# Minibinder design against a Xanthobacteraceae helix-turn-helix protein

The target is a helix-turn-helix protein from Xanthobacteraceae.

Target sequence: MQFPPVSVRQIAAACALLGLTRSELSARAGVEDAILAGLDRAPPDDILIETLRQTLEAAGVDFIDGGAPGVRLRPPPEGLRADQLNASNDG

Starting binder: SEAEVEKALKELKGKSKEELRRIFLKNMPPLRAAAEAASGPAAEKLAEIIRVVHASSNLSEVIKILNQ

All structures here are models, and every effect on binding is predicted from them rather than measured.

## Trial 1

M28->V/H54->S ranks lower than the starting binder. The swaps shorten side chains on binder helices 2 and 3. Neither design docks convincingly, so contacts cannot explain the drop.

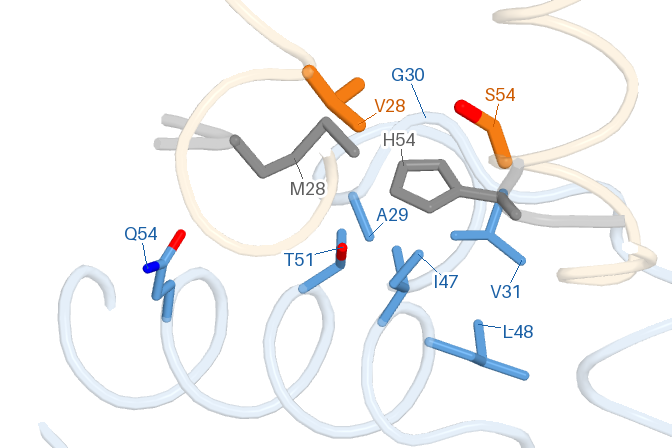
M28->V and H54->S near target G30, I47 and T51, with old side chains gray, new ones orange and target residues blue. Here and below, any dashes link polar atoms that lie close in one sampled model; the text counts only contacts that most of the models share.

## Trial 2

R21->Y/P29->L/H54->L/S57->Y is predicted to bind worse than the start. It adds hydrophobic and aromatic groups to helices 2 and 3 and a loop, but there is still no reliable placement to interpret.

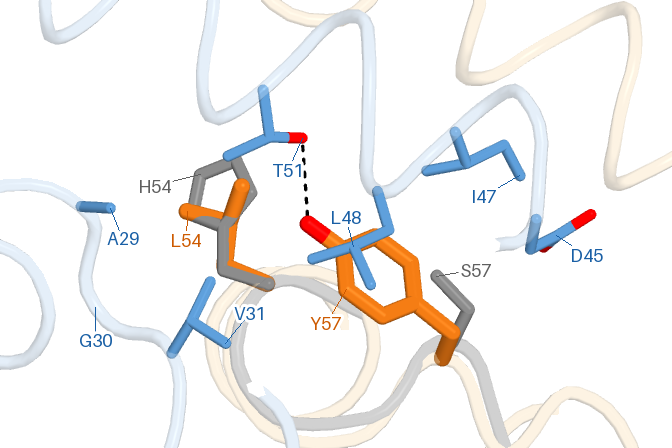
H54->L and S57->Y, overlaid near target V31, D45 and L48.

## Trial 3

K26->T/R32->H ranks far higher and becomes the best design so far. With these helix 2 swaps, the binder gains a defined position on the target. Its T26 backbone hydrogen-bonds to target Q54, while H32 hydrogen-bonds to the backbone of target R28 and rests against A29 and G30. A compact ring may suit this helix end better than a long, charged arginine, though neither swap is tested alone.

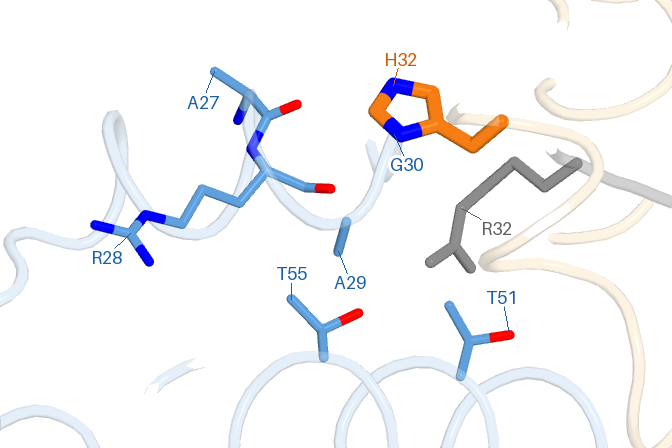
R32->H beside target R28, A29 and G30.

## Trial 4

R21->N/L25->I/R51->Q/V53->I is predicted to bind far worse, and the docking becomes unreliable. Beforehand, binder R21 forms salt bridges with target D45 and D46, and binder R51 with target E32. Binder R21, L25 and V53 also touch target I47. Removing two positive charges from an acidic surface is a plausible cause, although the branched isoleucines may also fit poorly.

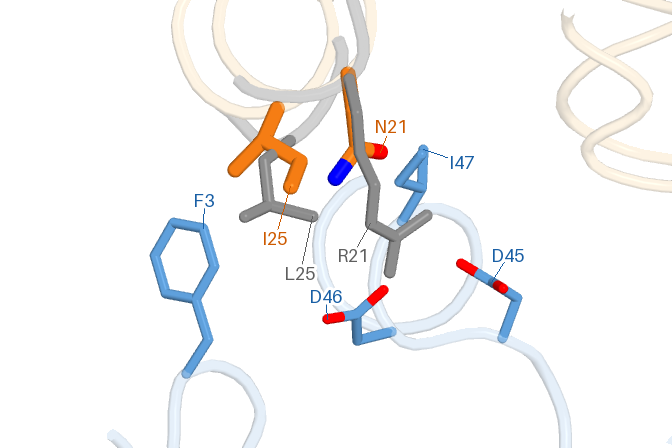
R21->N and L25->I, overlaid near target D45, D46 and I47.

## Trial 5

With P29->E/H32->K/A34->L/S57->G, the design ranks far lower and has no dependable placement. A charge replaces binder P29, which lies against target T51 and Q54. Also replaced are H32, with its bond to the target backbone, and S57, which hydrogen-bonds to target D45. Binder A34 has no lasting contact. New charges against a largely uncharged patch may be the problem.

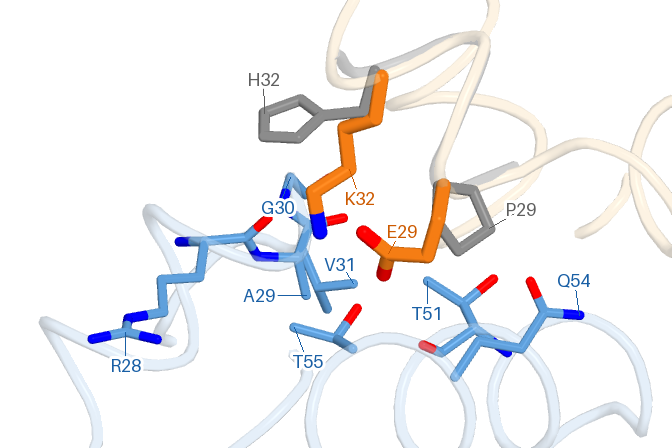
P29->E and H32->K, overlaid near target A29, G30 and T51.

## Trial 6

L25->Y/P29->L ranks higher and is the new best design so far. Binder Y25 keeps leucine's contacts with target D46 and I47 and reaches E50. L29 adds target A29 and T55 to proline's contacts with T51 and Q54. Binder M28 now meets target I47, although H54 loses hydrogen bonds to target T51 and the G30 backbone. The larger side chains probably cover the target helix more fully, and leucine may also steady binder helix 2.

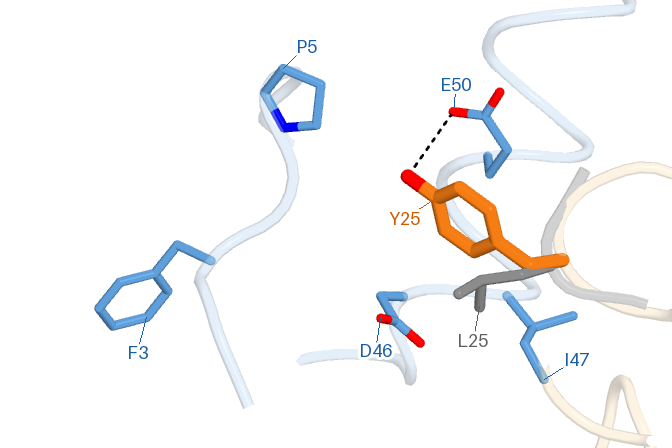
L25->Y beside target D46, I47 and E50.

## Trial 7

A3->P/E4->I/T26->K/S57->G is predicted to bind better, and all four swaps carry forward. Binder positions 3 and 4, on helix 1, have no steady target contact before or after. Position 26 returns to lysine and trades its backbone bond to target Q54 for a glancing touch, while G57 gives up serine's bond to target D45.

Elsewhere, binder H54 regains its bond to target T51, A55 meets target I35, and R21 loses its salt bridge to target D46. These mixed changes do not clearly explain the gain. They do suggest that T26 is dispensable, which favors H32 as the useful swap in trial 3.

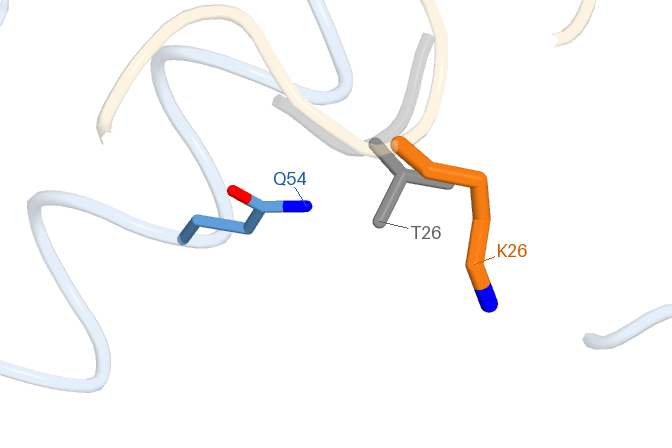
T26->K beside target Q54.

## Trial 8

H32->K/R51->K ranks far lower than the best design so far. Binder H32 sits against target G30 and R51 against target E32, but with lysines at both positions the model cannot place the binder reliably. Position 32 is a suspect, since designs with lysine or arginine there have all lacked a convincing fit.

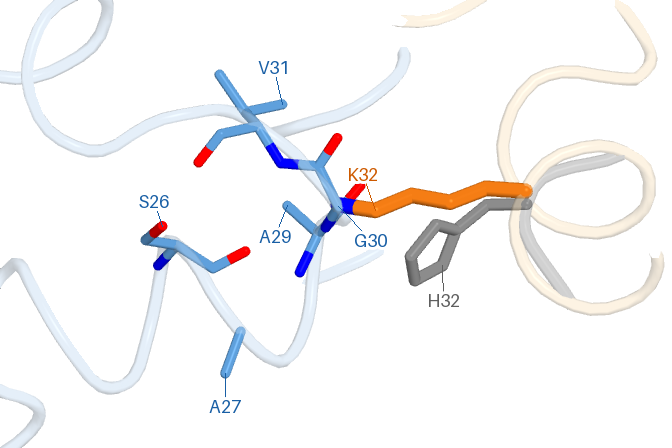
H32->K, overlaid near target A29, G30 and V31.

## Trial 9

Y25->R/H32->I ranks about level, so the best design so far stays. Binder R25 forms a salt bridge with target D46 and still touches I47, but no longer E50. I32 only grazes target A29, G30 and T51. Binder M28 loses contact with target I47, and L29 with target A29 and T51. The new charge pair may offset the looser packing.

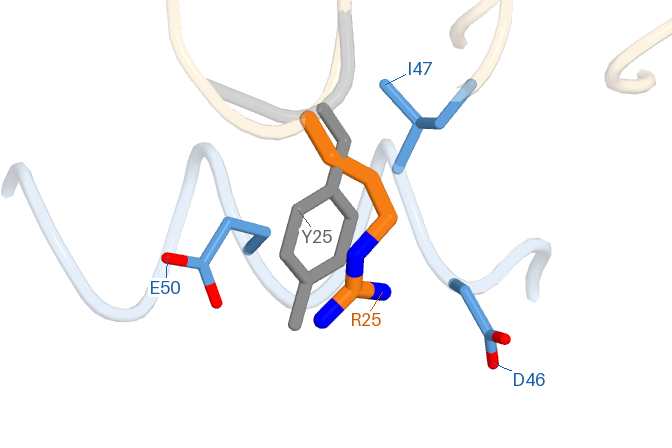
Y25->R beside target D46, I47 and E50.

## Trial 10

Predicted binding is far worse with K26->M/H54->S, and no trustworthy docking remains. Binder K26 only brushes target Q54. H54, by contrast, nestles against target V31, L48 and T51 and hydrogen-bonds to T51 and the G30 backbone. Serine is probably too short to do both jobs, making it the likelier cause.

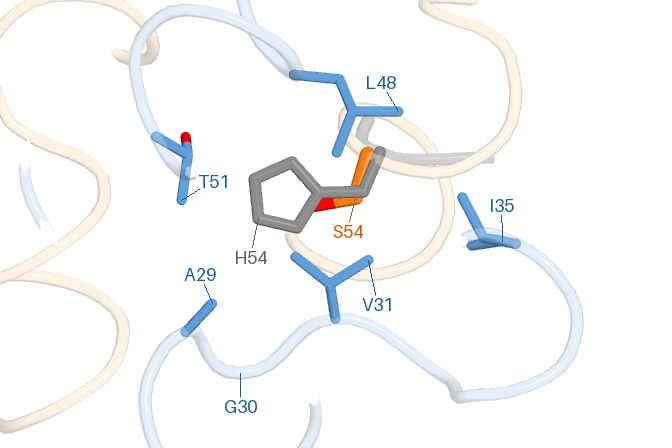
H54->S, overlaid near target G30, V31, L48 and T51.

## Trial 11

F24->N/R51->K/V53->R/S56->G ranks far lower and leaves the binder's position uncertain. Binder F24 and V53 both press on target I47, R51 lies against target E32, and loop residue S56 skims target D45. Putting polar and charged groups around I47 probably spoils its hydrophobic cover.

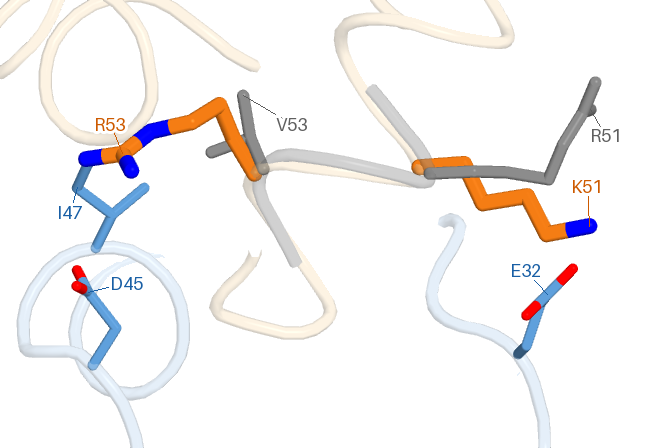
R51->K and V53->R, overlaid near target E32, D45 and I47.

## Trial 12

R51->K/N58->D leaves predicted binding essentially unchanged and is not kept. Binder K51 lies against target E32 as arginine does, and adds a salt bridge. Loop position 58 has no steady contact either way. Lysine therefore seems acceptable at 51, pointing to H32->K as the damaging swap in trial 8.

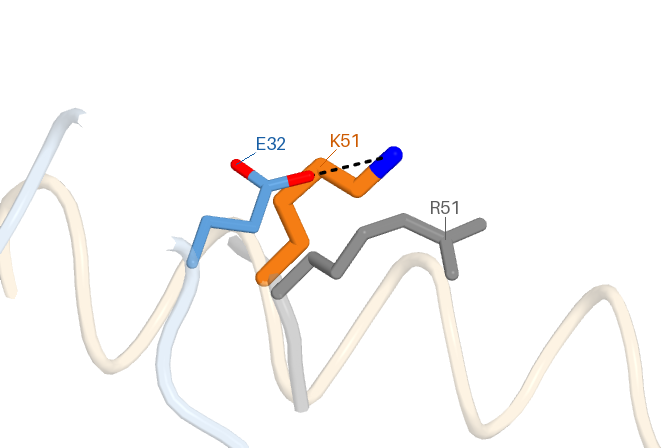
R51->K beside target E32.

## Trial 13

Y25->F/H32->Y/H54->L/G57->K is predicted to bind far worse. Binder F25 keeps tyrosine's contacts, Y32 touches target A29 as well as G30, and K57 forms salt bridges with target D45 and D46 and meets I47. L54 still contacts target V31, L48 and T51 but cannot make histidine's hydrogen bonds. Binder R21 also loses contact with target I47, and R51 with target E32. The missing bonds at 54 may outweigh the new salt bridges, though no swap is isolated.

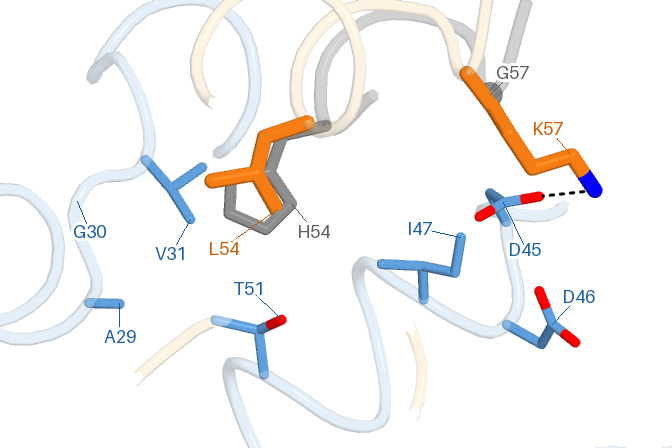
H54->L and G57->K near target G30, D45, D46 and T51.

## Trial 14

M28->N/L29->T ranks far lower, with no credible docking. In the best design so far, binder M28 covers target I47 and T51, and L29 covers target A29, T51 and Q54. The shorter, polar replacements probably leave this patch poorly filled, and both are weaker helix formers.

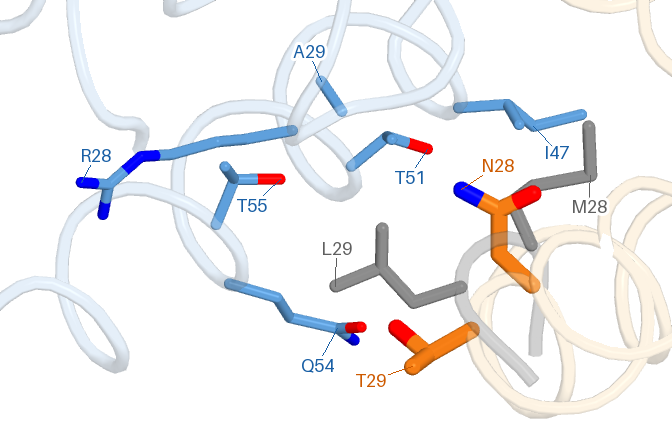
M28->N and L29->T, overlaid near target A29, I47 and T51.

## Trial 15

Y25->F/A55->L makes no real difference to the ranking, and neither swap is kept. Binder F25 contacts target D46, I47 and E50 just as tyrosine does, and L55 touches target I35 just as alanine does. The tyrosine hydroxyl appears unnecessary, so Y25->F is unlikely to explain trial 13.

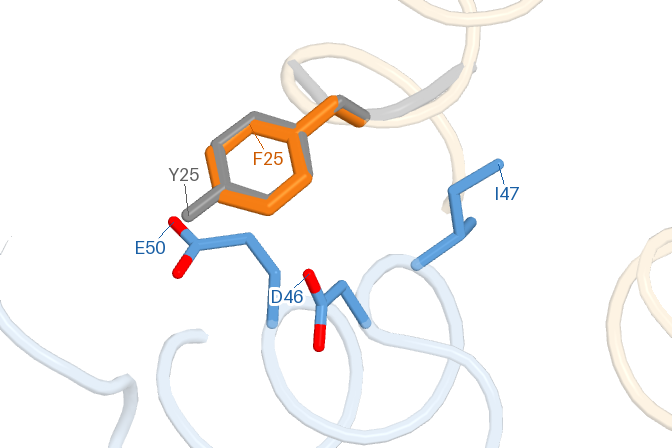
Y25->F beside target D46, I47 and E50.

## Trial 16

K17->E/Y25->L/L29->P/A55->R ranks lower. Binder position 17 makes no steady contact. L25 retains target D46, I47 and E50 and adds a backbone bond to Q54, while R55 keeps target I35 and forms a salt bridge with E32. However, P29 loses leucine's hold on target A29 and T51 and only grazes Q54, and binder H54 loses both its packing and its bond with target T51. Thinner packing around T51 is a likely cause, consistent with trial 6, whose swaps are undone here.

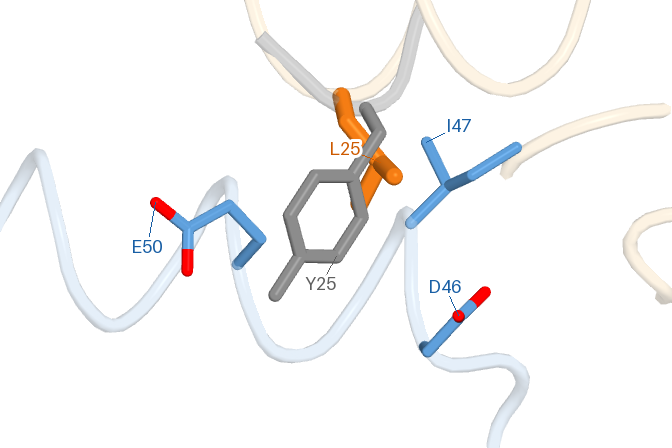
Y25->L beside target D46, I47 and E50.

## The best design and what the target favors

The best design overall comes from trial 7. It carries A3->P/E4->I/L25->Y/P29->L/R32->H/S57->G, ranks far higher than the start and has a confidently modelled interface.

Final binder: SEPIVEKALKELKGKSKEELRRIFYKNMLPLHAAAEAASGPAAEKLAEIIRVVHASGNLSEVIKILNQ

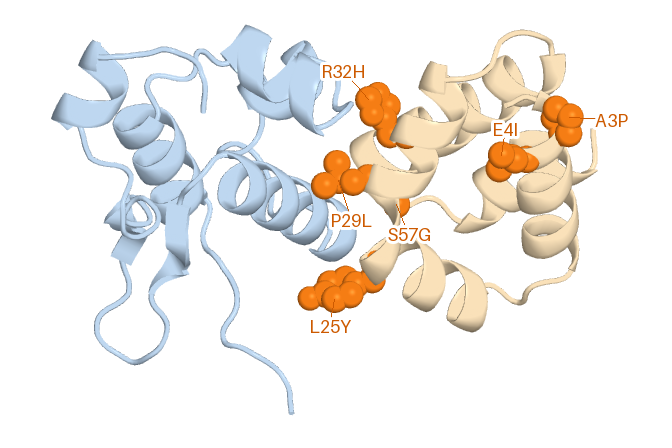
The final complex, with the target pale blue, the binder pale orange and side chains that differ from the start as orange spheres.

The predictions favor a hydrophobic face across target I47 and T51, built from binder F24, Y25, M28, L29 and V53. Position 25 accepts either tyrosine or phenylalanine, and leucine looks preferable to proline at 29. Histidine is favored at binder position 54, where it packs against target V31, L48 and T51 and hydrogen-bonds to T51 and the G30 backbone. Histidine also suits position 32, beside target G30, though isoleucine seems tolerated.

At the edges, the models favor positive side chains facing acidic ones: binder R21 at target D45, and arginine or lysine at binder 51 near target E32. Alanine or leucine at binder 55 serves against target I35.

The swaps to avoid, inferred from trials that change several residues at once, are lysine or arginine at 32, serine or leucine at 54, and polar residues at 24, 28, 29 or 53. Extra salt bridges do not appear to make up for lost packing or hydrogen bonds around target T51.